# A nanobody against a sugar transporter's IIB subunit

The binder covers a surface made of two helical stretches and nearby loops on the lactose/cellobiose-specific IIB subunit of an Erysipelotrichales phosphotransferase system. All structures and binding outcomes here come from computational prediction, not from measurement.

Target sequence: MNILLVCGMGASTSIVVNAMKEHLTEEEQDWVIEARSSQDVKEIAGKYDLVLLAPQVRYQKEMVEEYCTPLGVRVMVLDSFAYGTCNGESIMKMVRGELHHG

Starting nanobody: EVQLQESGGGLVQAGGSLRLSCAASGSSVSYFSTGWYRQAPGKQREVVAVILDDGFKIYVDSVKGRFTISRDNAKNTVYLQMNSLKPEDTAVYYCNVKLASRRLKEEWGKGTLVTVSS

A model of the two together, with the target as the first chain:
């Protein structure tokens, strides 16, 4: 699975990405989790299975879906508290739930 | 190392207001977030409000419209303005910072007691 976290401007989102990676199962160790700004999404969305929106960029959900839906890429907004508290376990539970909606 | 000191707790009647302060001291560091958490007797600690590095504010639903988190960078202090207090807001309130580092690092204050009487 290739997962993209779309973030706002501010502190490094690597802390959130690393919190998510710390909760990958043994079977998920080949998953790719990356973070980019919303400016990049149009060019790169096709490389991913799921796009996660940070809460600060929730207002851009419809625009991101315009790029992602034609490519078969799902879009999900992260729970604000899970993101703001760096709760990698909670985030990964939501991600797995979304990917099972197949 | 960052050290956190909370102040502003106390006893207040329902409908009243308190302003909590969390003063940070020590090394200058980049933060990912600063937040207020609370723990009522017999309950797990829960997040109340968080301010992200970019100023984005997050509130638990039960305090929206009543509590305001803010930051004064010149004083290295984060505030929680608590208005329209209810008995269910009674708890020890803790300040927490999450550092902008590759690994999750956080620091906690010692807590300040807020008691809201009916």
């Amino acid at each position: 699975m290739n997962i993209l976290l779309v973030c706002g401007m501010g502190a490094s989102t690597s802390i959130v990405v690393n919190a998510m990676k710390e909760h990958l199962t043994e079977e998920e160790q080949d998953w790719v989790i990356e973070a980019r700004s919303s400016q990049d999404v149009k060019e790169i969305a096709g490389k991913y299975d799921l796009v996660l929106l940070a809460p600060q960029v929730r207002y851009q959900k419809e625009m991101v879906e315009e790029y992602c839906t034609p490519l078969g890429v799902r879009v999900m907004v992260l729970d604000s508290f899970a993101y703001g508290t760096c709760n990698g376990e909670s985030i990964m539970k939501m991600v797995r739930g979304e990917l099972h909606h197949g | 190392e960052v050290q956190l000191q909370e102040s502003g707790g106390g006893l207040v009647q329902a409908g009243g207001s308190l302003r909590l302060s969390c003063a940070a001291s020590g090394s200058s560091v980049s933060y990912f977030s600063t937040g207020w958490y609370r723990q009522a007797p017999g309950k797990q600690r829960e997040v109340v409000a968080v301010i992200l590095d970019d100023g984005f504010k997050i509130y638990v639903d039960s305090v929206k419209g009543r509590f305001t988190i803010s930051r004064d960078n010149a004083k290295n202090t984060v505030y929680l303005q608590m208005n329209s207090l209810k008995p269910e807001d009674t708890a020890v309130y803790y300040c927490n910072v999450k550092l902008a580092s590759r690994r999750l690092k956080e620091e906690w204050g010692k807590g300040t007691l807020v008691t809201v009487s009916s």

Numbering is sequential along each chain, with no antibody scheme. Replacements are always in the binder, and each design is built on and compared with the current lead, initially the starting nanobody.

## Around the target's Y83 to C86 stretch

Binder F32 rests against target I15, V16, Y83, G84 and C86, K98 against T85 and C86, and D53 has no steady partner. What do F32K, D53M and K98H do together?

Predicted binding is greatly reduced, and the binder cannot be placed reliably. A charged lysine plausibly suits the largely nonpolar site of F32 poorly, though the other replacements may contribute.

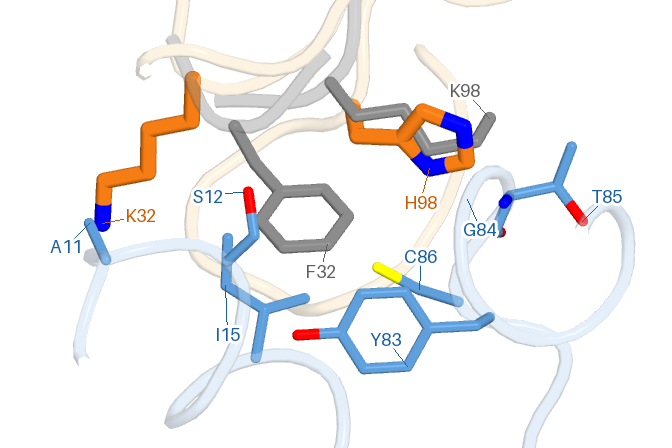
F32K and K98H near target I15, Y83, T85 and C86, with old side chains gray, new ones orange and target residues blue. These views use one predicted model apiece and draw its polar contacts as dashes; a bond that most other predictions lack is treated as absent in the text.

In CDR2, I58 lies on target S80 and F81, and Y59 grazes F81. How do I58Y and Y59M fare alongside K98G?

Predicted affinity is far lower, with no dependable placement. A bulkier residue 58 may crowd target F81, and glycine leaves no side chain to meet T85.

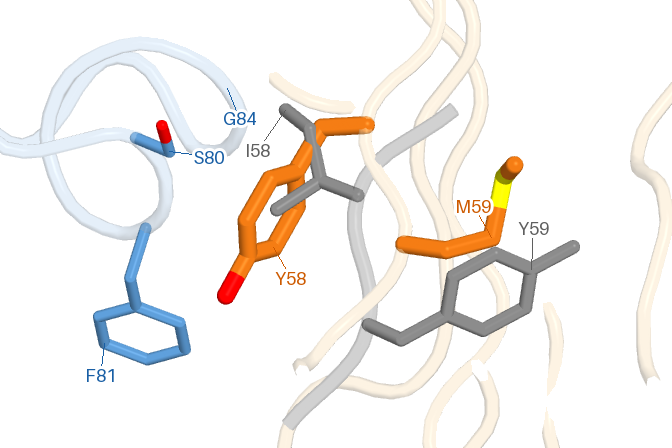
I58Y and Y59M beside target S80, F81 and G84.

In CDR3, K98 touches target T85 and C86, while L104 touches I15 and C86. What follows from K98I with L104V?

The pair is predicted to diminish binding sharply. No trustworthy complex emerges, so contacts cannot explain the loss.

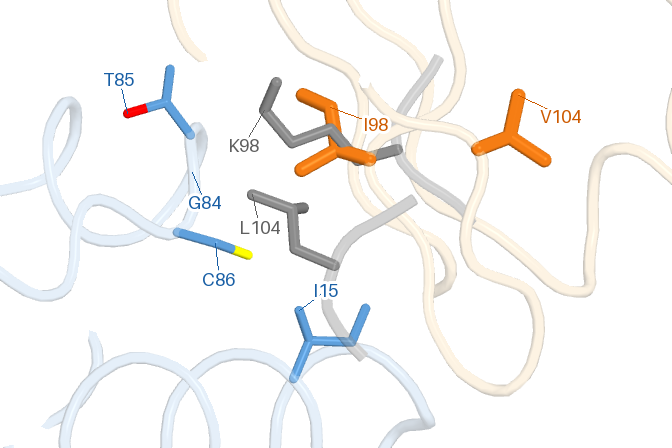
K98I and L104V near target I15, T85 and C86.

The backbone of binder R102 hydrogen-bonds to target N18. What if R102H joins F32M, at the site between target I15 and Y83, and D53L, at an unengaged position?

This design is predicted to bind more weakly. M32 holds no steady contact and H102 only brushes N18, while binder S33 loses its bond to target G84 and L104 leaves C86. New contacts form, from L53 to target A11 and S12, A100 to I15, and the S101 backbone to N18. They apparently cannot offset the loosened grip around G84.

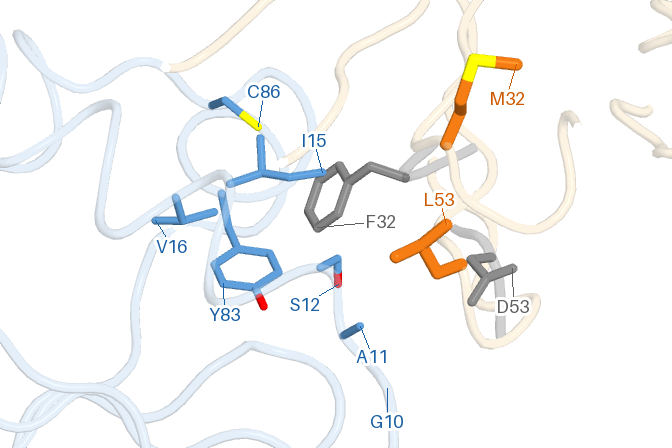
F32M and D53L near target A11, S12, I15 and Y83.

Binder S33 hydrogen-bonds to the target's G84 backbone, D54 bonds to Q56, and I58 meets S80 and F81. What is the effect of S33T, D54N and I58L?

Predicted binding is much reduced, leaving the arrangement uncertain. Each replacement is conservative, which suggests that at least one site demands a precise shape or charge.

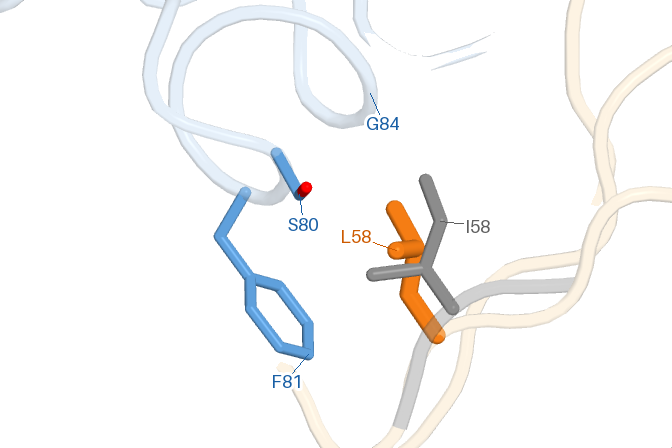
I58L beside target S80, F81 and G84.

Binder R103 just reaches target I15. How does R103V do with I58W, over target S80 and F81, and K98S, over T85 and C86?

Predicted affinity falls steeply, and no clear binding mode remains. Tryptophan may be too large for position 58 and serine too short for 98.

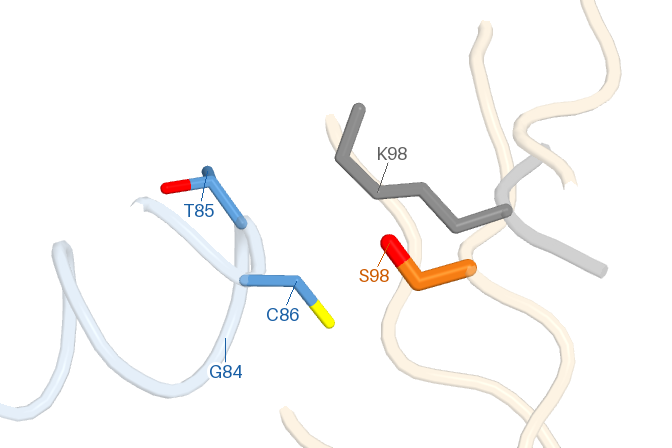
K98S next to target G84, T85 and C86.

In CDR1, S30 has no lasting target contact, while F32 sits among target I15, V16, Y83, G84 and C86. What do S30D and F32Y bring?

Predicted binding is improved, and this design becomes the current lead. Y32 keeps those contacts except I15 and adds a hydrogen bond to the target's Y83 backbone, while binder L52 gains G84. D30 stays unengaged. The likely benefit is a ring that still packs but now carries a hydroxyl, although F32Y is not tested alone.

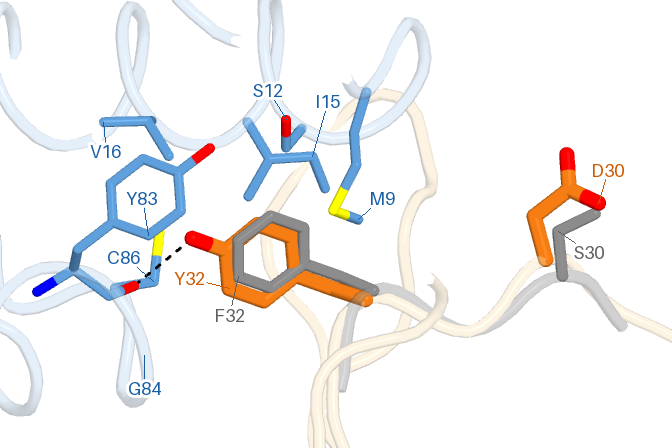
F32Y and S30D, with target I15, V16, Y83 and C86.

## The CDR loops along both target helices

Binder L52 now leans on target Y83 and G84, and D53 remains free. What comes of L52H and D53S?

The design is predicted to bind far more weakly, without a credible placement. Polar histidine may be a poor substitute for leucine against the target's Y83 ring.

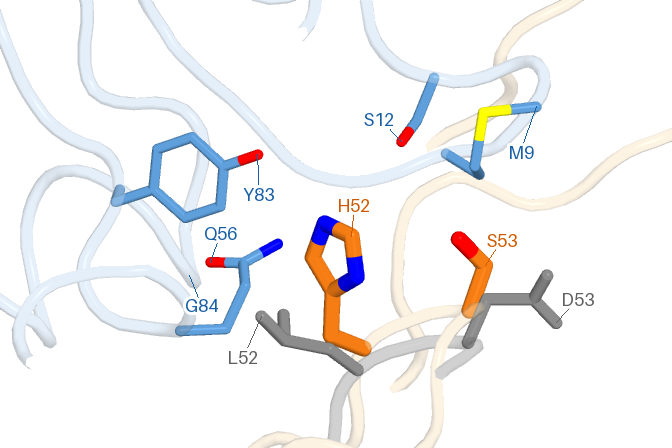
L52H and D53S near target M9, Q56, Y83 and G84.

Binder L99 and A100 make no steady contacts, and S101 skims target I15. How do L99D, A100L and S101L change matters?

Predicted affinity is lower. L100 settles against target I15, but D99 and L101 have no stable partner. The contacts do not explain the decline, which might reflect altered loop shape.

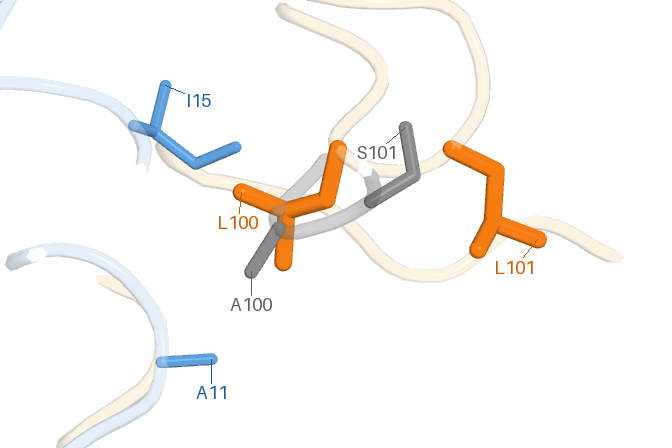
A100L and S101L beside target A11 and I15.

Binder Y32 fits against target V16, Y83, G84 and C86 and bonds to the Y83 backbone, while D54 bonds to Q56. What happens with Y32K and D54M?

They are predicted to diminish binding severely, and the complex is poorly defined. Lysine lacks the ring and methionine cannot reproduce aspartate's hydrogen bond, so either could be responsible.

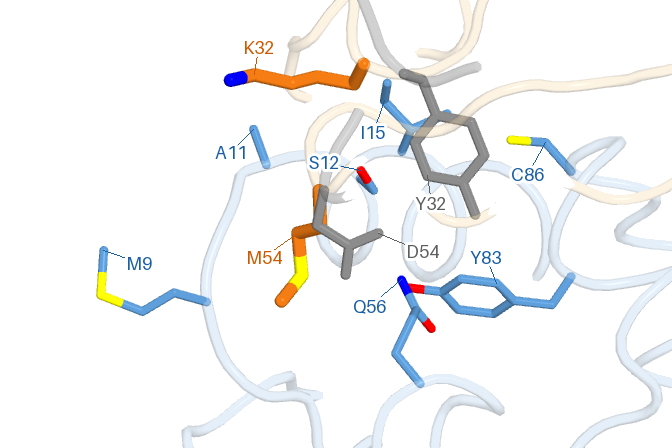
Y32K and D54M near target M9, I15, Q56 and Y83.

Binder V29 has no regular partner, and K98 now touches only target T85. What is the result of V29F with K98I?

The pair is predicted to boost binding and becomes the current lead. I98 contacts target T85 and C86, while F29 stays unengaged. A branched nonpolar side chain plausibly suits this patch. Yet K98I also appeared in a much weaker design, so any benefit seems to depend on the surrounding sequence.

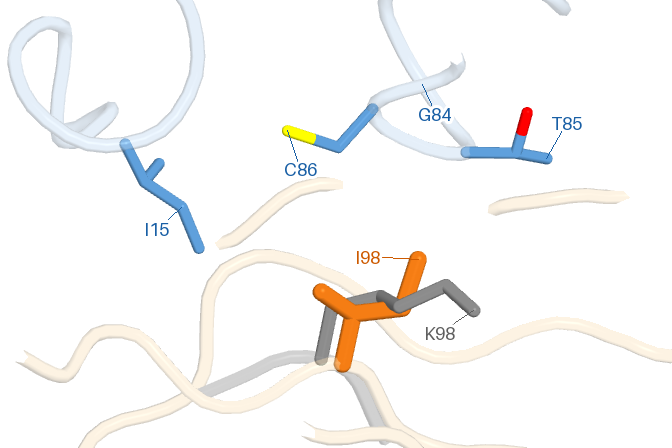
K98I beside target I15, G84, T85 and C86.

Binder S33 bonds to the target's G84 backbone, and F56 covers P55 and Q56. Where do S33I and F56S take the design?

Predicted binding drops a long way, with no reliable model of the complex. Isoleucine removes a hydrogen-bonding hydroxyl and serine removes a ring well suited to lie on proline, both plausible costs.

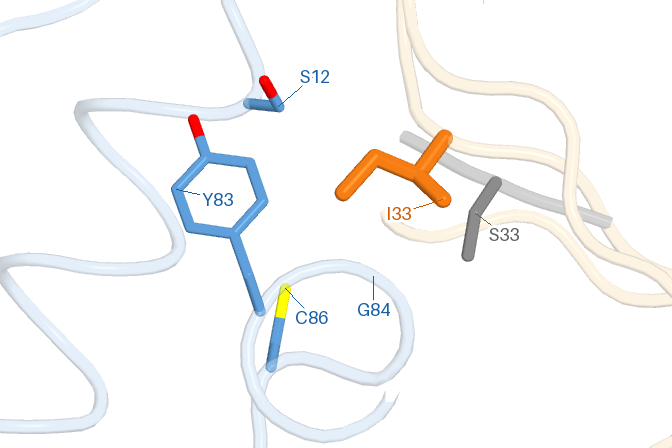
S33I near target Y83, G84 and C86.

Binder D53 grazes target G10, A100 grazes S12 and I15, and L104 rests on I15 and C86. What do D53N, A100L and L104V yield?

Predicted affinity is higher, making this the current lead. N53 brushes target M9 and S12, L100 and V104 retain their predecessors' contacts, and binder R103 gains a salt bridge to target E22. A small CDR3 shift may allow that pairing. No single replacement earns the credit, and both A100L and L104V previously featured in weaker designs.

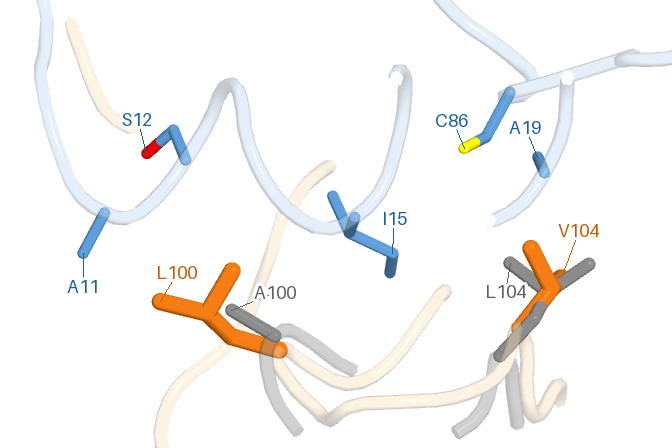
L104V and A100L near target S12, I15, A19 and C86.

Binder F29 and D30 lack steady contacts, and the R102 backbone bonds to target N18. What about F29V, D30K and R102A?

This design is predicted to bind much more weakly, and its placement is unresolved. Alanine could still make a backbone bond, so the contacts offer little explanation. The shift in charge or loop shape may matter.

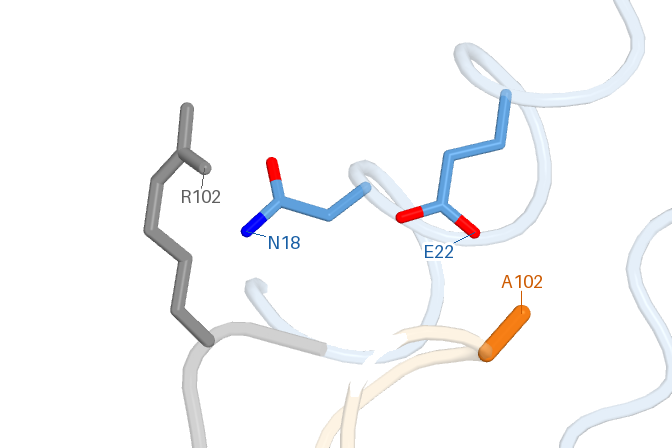
R102A, overlaid on the earlier design's pose, with target N18 and E22.

## Across the target's F81, P55 and I15 patches

Binder V50 meets target F81 and G84, F56 covers P55 and Q56, and L100 lightly touches S12 and I15. How do V50A, F56K and L100Y perform?

Predicted affinity is far lower, and no convincing arrangement appears. Shrinking residue 50 and losing the ring at 56 probably cost nonpolar packing, while the role of Y100 is unclear.

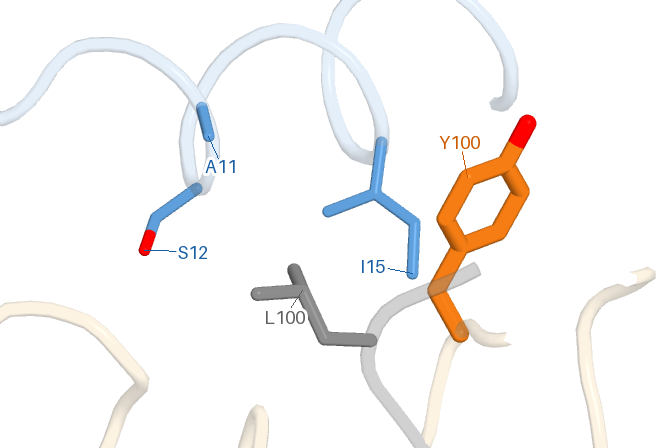
L100Y, overlaid on the earlier design's pose, near target A11, S12 and I15.

With V50 on target F81 and G84, and V104 on I15 and C86, what do V50G and V104D do?

Predicted binding is heavily reduced, with the binder's position in doubt. Glycine could leave a gap over target F81, and aspartate would put a charge against nonpolar I15.

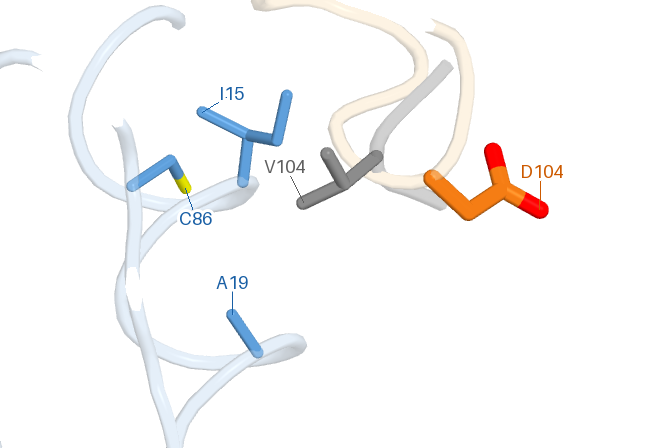
V104D, overlaid on the earlier design's pose, near target I15, A19 and C86.

Binder F56 lies over target P55 and Q56, I98 touches T85, and L100 skims S12 and I15. What follows from F56R, I98L and L100V?

They are predicted to diminish binding greatly, giving no dependable complex. Every design lacking F56 fares badly, which points to its ring, though it is never replaced alone.

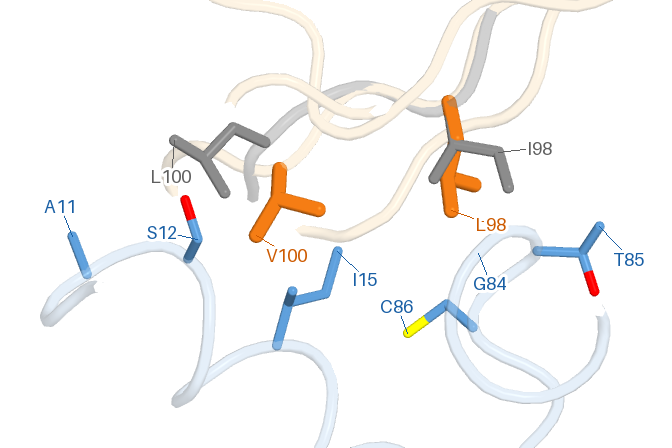
I98L and L100V, overlaid on the earlier design's pose, near target S12, I15, T85 and C86.

## What the target wants

The best design carries V29F, S30D, F32Y, D53N, K98I, A100L and L104V. It is predicted to bind far more tightly than the starting nanobody, with a confidently modelled interface.

Its sequence: EVQLQESGGGLVQAGGSLRLSCAASGSSFDYYSTGWYRQAPGKQREVVAVILNDGFKIYVDSVKGRFTISRDNAKNTVYLQMNSLKPEDTAVYYCNVILLSRRVKEEWGKGTLVTVSS

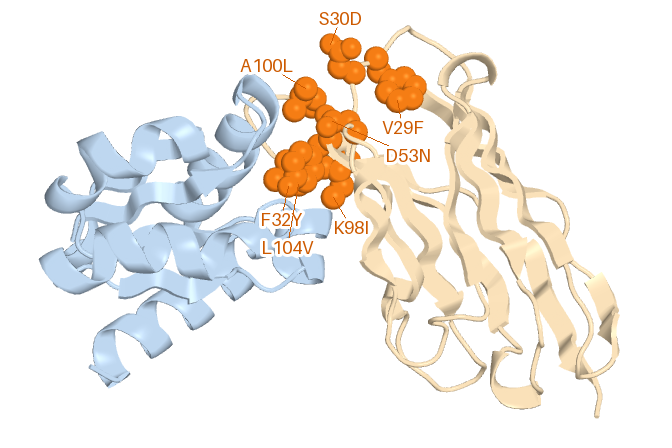
The whole final complex, with the target pale blue, the binder pale orange and side chains that differ from the start as orange spheres.

The predictions favor an aromatic residue at binder position 32, preferably tyrosine, which packs among target I15, V16, Y83, G84 and C86 and bonds to the Y83 backbone. Beside it, a small serine at 33 bonds to the G84 backbone.

They also favor nonpolar cover: binder V47, V50, I58 and V60 around target F81, L52 on Y83, F56 on P55, I98 on T85, and V104 on I15 and C86. Polar links complete the interface, from binder D54 to target Q56, the R102 backbone to N18, and R103 to E22.

The predictions argue against charges at binder positions 32, 56 and 104, smaller side chains at 50, and large rings at 58. Because replacements always come in groups, these preferences remain inferences.